User: The target is a GAF domain-containing protein from Marinicauda, possibly just one domain of it: MPISTDPPAQEPFPADYEALKIRIRRARPHLERVLHVAAHAFDAGAAVVSLSGNDEISFVVRHGAPHFSLPYRVAFCSHVIDSGAMLVIENAASDPVHGQNPLVKDMPFLRFYAGAPFTAPDGRVLGAVAVIDTEPRFRFSEGDREALAHLAAIASHLAFSGGRVRLLHGATSETVSALLQPG

The starting minibinder is: MSEEEEEEELEKILDELEEEFEKAEKEFEDIKKSGNVDPGDYEKAKQEFIKKAVKLFSGLEKLLKKLN

Where do they meet?

Expert: Two binder helices lie against a mostly helical target surface, with hydrophobic Val34, Val37, Ala41, Leu151, Ile154 and Leu158 among several histidines and charged Arg33, Asp43 and Asp144. All structures and outcomes here are computed predictions, not binding measurements.

User: In the binder's second helix, Leu64 touches target Ser161. What does L64F do?

Expert: Predicted affinity decreases. The ring reaches target His30 and Leu158 as well as Ser161, so the contacts alone don't explain the loss.

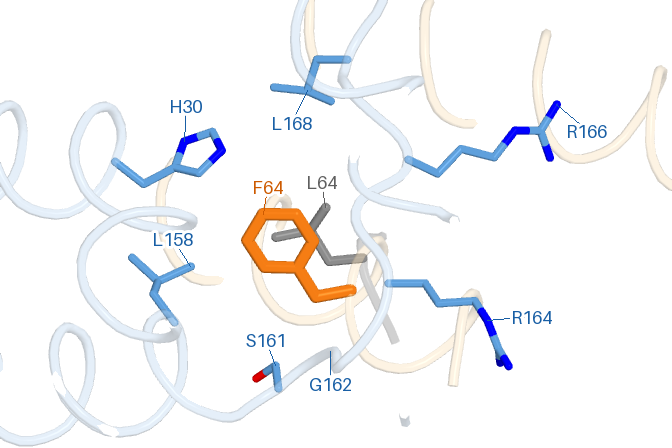
L64F near target His30, Leu158 and Ser161, with the old side chain gray, the new orange and target residues blue. Here and below, any dashes link polar atoms that lie close in one sampled model; the description keeps to bonds found in a majority of the models.

User: Binder Phe57, in the same helix, rests against target Arg33, Val34, Val37, Leu151, Ile154 and Leu158. What about F57K?

Expert: The modelled interaction gets much weaker, and the binder cannot be placed reliably. Burying a charge in this largely hydrophobic patch is probably costly.

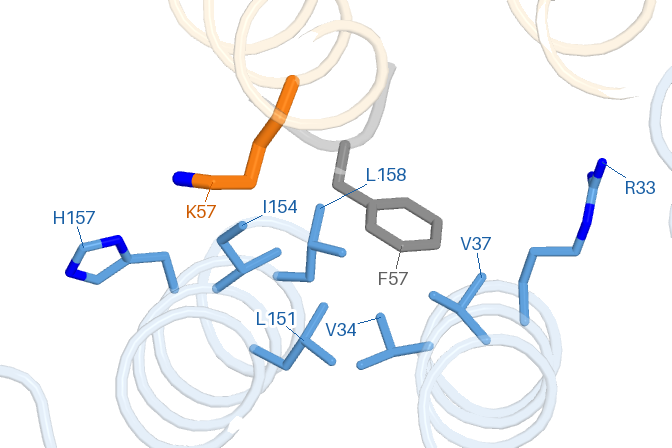
F57K overlaid on the earlier pose, near target Val34, Val37 and Ile154.

User: Binder Lys32, in the first helix, hydrogen-bonds to target His40 and forms a salt bridge with Asp43, while binder Glu61 touches target His157. What if K32F and E61R come together?

Expert: Predicted affinity is lower, with an uncertain pose. Phenylalanine cannot make lysine's polar bonds, but either mutation could be responsible.

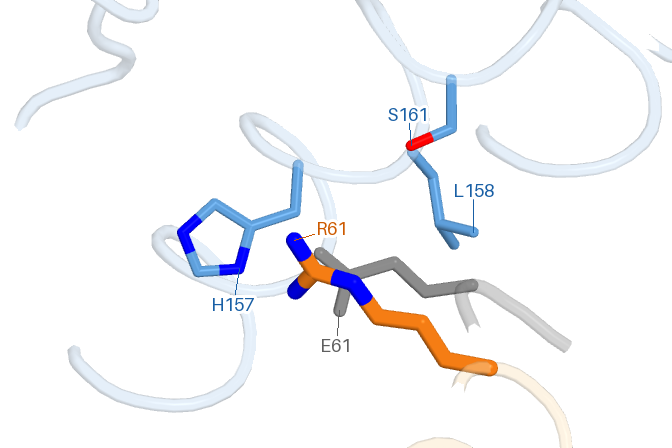
E61R overlaid on the earlier pose, near target His157, Leu158 and Ser161.

User: Binder Gln47, in the second helix, has no lasting target contact. How does Q47Y fare?

Expert: Predicted affinity increases, making this mutant the best design so far. Tyr47 hydrogen-bonds to target Ser141 and Asp144, including the latter's backbone, and lies against Gly143. The pose shifts, bringing binder Ile50 to target Phe42 and binder Asn68 to target Gly162. Tyrosine's reach and hydroxyl likely suit this polar edge.

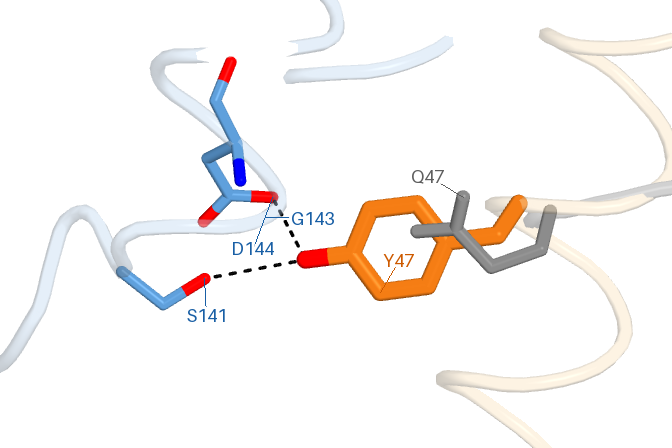
Q47Y beside target Ser141, Gly143 and Asp144.

User: With Tyr47 in place, binder Leu64 still touches target Ser161. What does L64F do here?

Expert: The modelled interaction gets weaker. Phe64 again meets target His30, Leu158 and Ser161, but the pose shifts and binder Leu60 loses target Leu158. The ring may crowd this end of the interface.

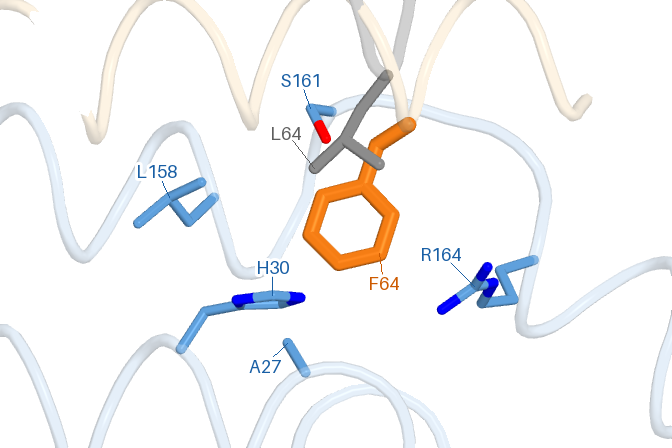
L64F beside target His30, Leu158 and Ser161.

User: Binder Ile50 sits against target Ala41, Phe42 and Ala147. And I50V?

Expert: Predicted affinity is far lower. The binder adopts a different pose, with Val50 at target Gly143 and Asp144. Isoleucine's extra carbon may be needed to fill the original hydrophobic niche.

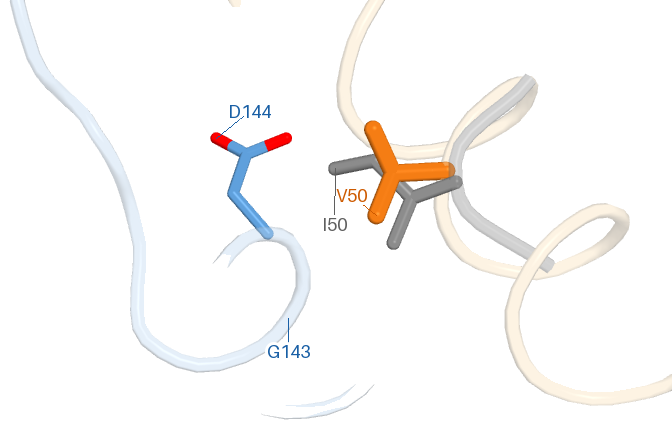
I50V near target Gly143 and Asp144, with the old binder overlaid on the new pose.

User: Binder Phe57 now contacts target Arg33, Val34, Val37 and Ile154. What happens with F57H?

Expert: Predicted affinity decreases sharply, and no reliable pose emerges. Histidine's smaller, polar ring probably matches these hydrophobic neighbours poorly.

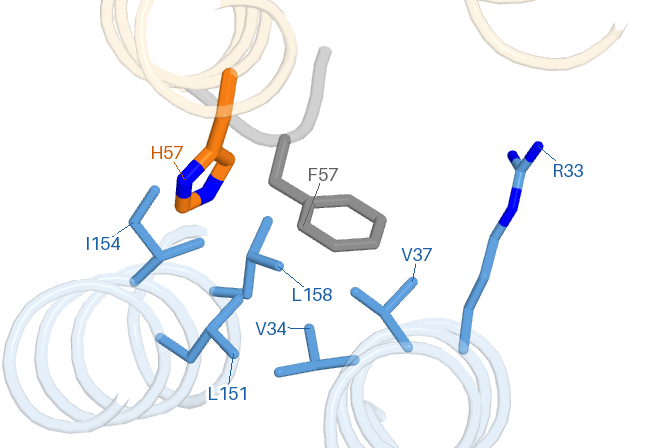
F57H overlaid on the earlier pose, near target Val34, Val37 and Ile154.

User: Binder Phe28, in the first helix, touches target His40 and Ala41. Binder Phe49, in the second, touches both plus Val37. What about F28E with F49S?

Expert: The modelled interaction gets far weaker, leaving the placement in doubt. Losing both rings likely uncovers this patch, though their effects can't be separated.

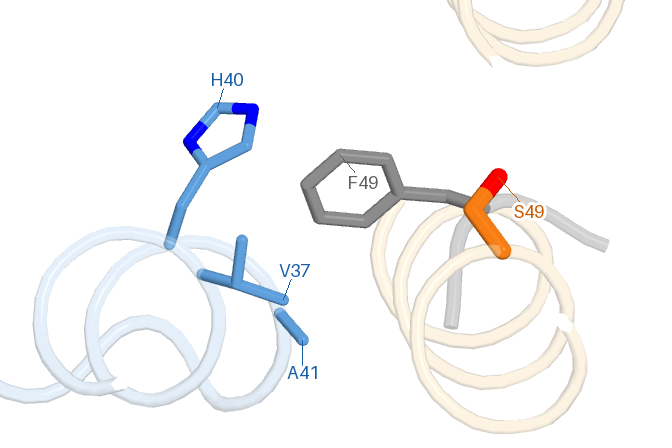
F49S overlaid on the earlier pose, near target Val37, His40 and Ala41.

User: What does F57V do to the binder's contact with target Arg33, Val34, Val37 and Ile154?

Expert: Predicted affinity is much lower, with no dependable pose to inspect. Valine is hydrophobic but probably too short to span the patch.

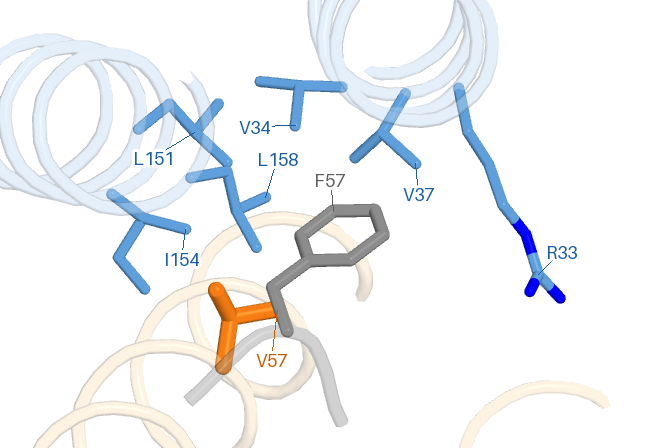
F57V overlaid on the earlier pose, near target Val34, Val37 and Ile154.

User: And F57Y, against those same target residues?

Expert: Predicted affinity decreases steeply, and the pose is again unresolved. The ring remains, so its hydroxyl may lack room or a partner. All four replacements suggest that both shape and nonpolar character matter here.

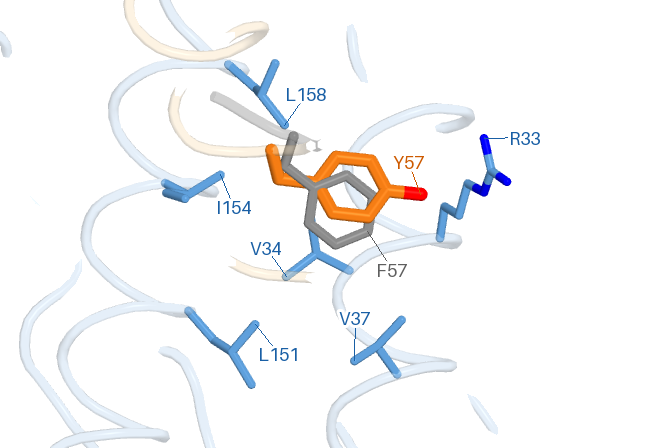
F57Y overlaid on the earlier pose, near target Val34, Val37 and Ile154.

User: Binder Phe49 lies against target Val37, His40 and Ala41. How does F49Y fare?

Expert: The modelled interaction gets stronger, so Tyr49 joins Tyr47 in the best design so far. It keeps the same partners. Elsewhere, binder Ile50 gains target Leu151 and binder Lys65 gains target Ser161, while binder Val54 loses target Ile154. A subtle reseating may help, but the contacts give no clear explanation.

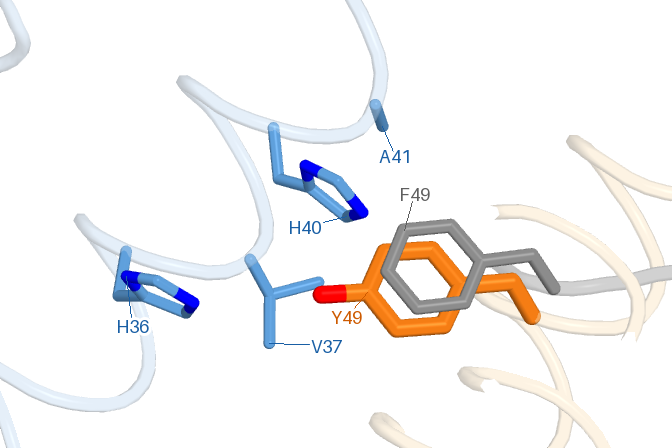
F49Y beside target His36, Val37, His40 and Ala41.

User: Binder Glu48, in the second helix, makes no persistent target contact. What about E48K?

Expert: Predicted affinity is about the same, and the mutation is not kept. The pose shifts, but Lys48 also finds no lasting partner, which is probably why its charge matters little.

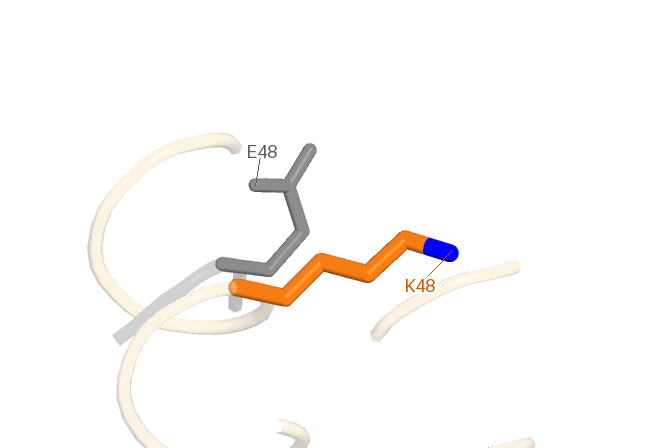
E48K, with no target residue close enough to draw.

User: In that helix, binder Val54 only grazes target His150 and Leu151, and binder Lys66 has no regular partner. What do V54M and K66V do together?

Expert: Predicted affinity is higher, and both enter the best design so far. Met54 nestles against target His150, Leu151 and Ile154, while Val66 has no stable target contact. The recently gained contacts of binder Ile50 and Lys65 disappear. Methionine's longer, flexible chain plausibly fills a gap, but neither mutation is tested alone.

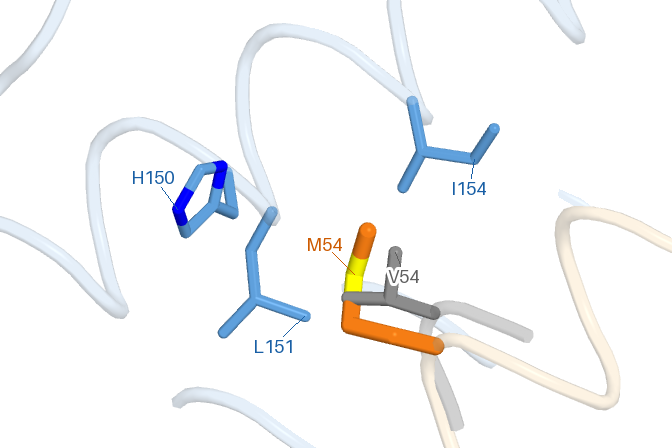
V54M beside target His150, Leu151 and Ile154.

User: Binder Glu27, in the first helix, has no steady target partner, and binder Glu43, in the second, sits near the like charge of target Asp144. What about E27R with E43D?

Expert: Predicted affinity is essentially unchanged, so neither is kept. Neither new residue holds a target contact. The shorter aspartate may ease repulsion, but no net benefit shows.

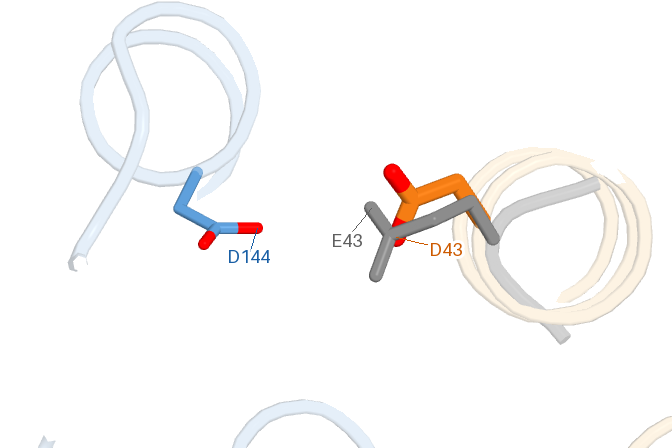
E43D near target Asp144.

User: And E27R alone, at that noncontacting position?

Expert: The modelled interaction stays about as strong, and the best design so far stands. Arg27 stays clear of the target, so its charge likely matters little.

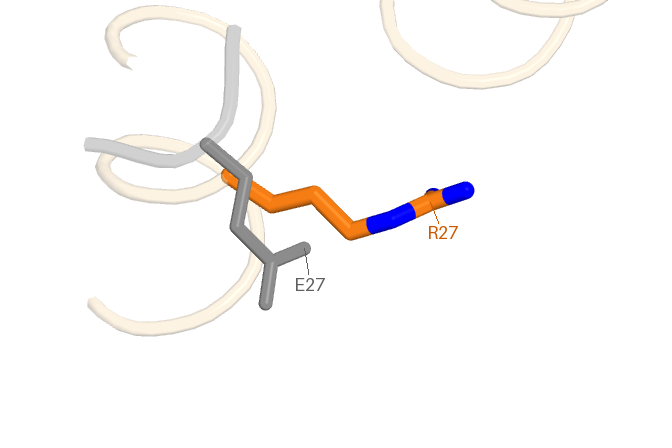
E27R, with no target residue close enough to draw.

User: Binder Phe28 touches target His40 and Ala41. Binder Lys32 hydrogen-bonds to target His40, backbone included, and pairs with Asp43. What do F28D and K32H do together?

Expert: Predicted affinity is far lower, and the binder's position becomes uncertain. Aspartate removes a ring, and histidine is shorter than lysine and mostly uncharged, so either could contribute.

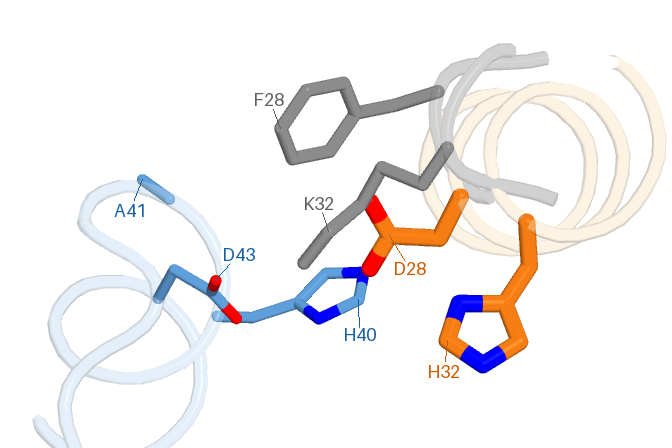
F28D and K32H overlaid on the earlier pose, near target His40, Ala41 and Asp43.

User: Which design comes out best overall?

Expert: The one carrying Q47Y, F49Y, V54M and K66V. Its predicted affinity is far higher than the starting design's, and its interface is modelled with confidence: MSEEEEEEELEKILDELEEEFEKAEKEFEDIKKSGNVDPGDYEKAKYEYIKKAMKLFSGLEKLLKVLN

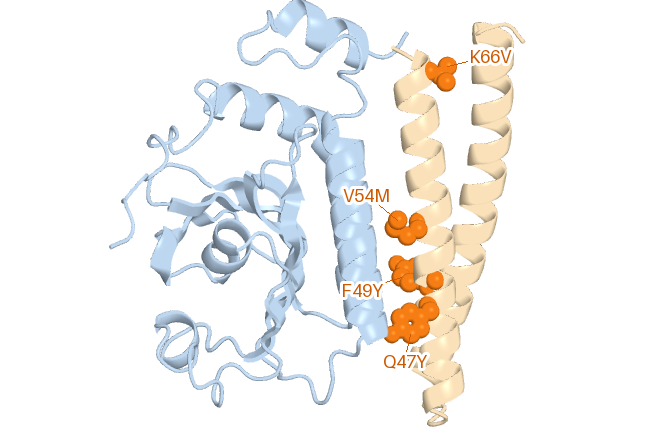
The final complex, with the target pale blue, the binder pale orange and side chains that differ from the start as orange spheres.

User: What does this target want from a binder?

Expert: The predictions favor a closely fitted hydrophobic core: binder Phe57 against target Val34, Val37 and Ile154, and binder Ile50 against target Ala41, Phe42 and Ala147. They favor tyrosine at binder position 47, bonding to target Ser141 and Asp144, and at 49, beside target Val37 and His40.

With less certainty, since these positions change only in paired mutations, they favor binder Met54 reaching target Ile154, binder Phe28 covering target His40, and binder Lys32 pairing with target Asp43.

Charge reversals at binder positions 27 and 48 make little predicted difference. The changes to avoid are a smaller or more polar side chain at 57, even tyrosine, shortening Ile50 to valine, and enlarging Leu64 to phenylalanine.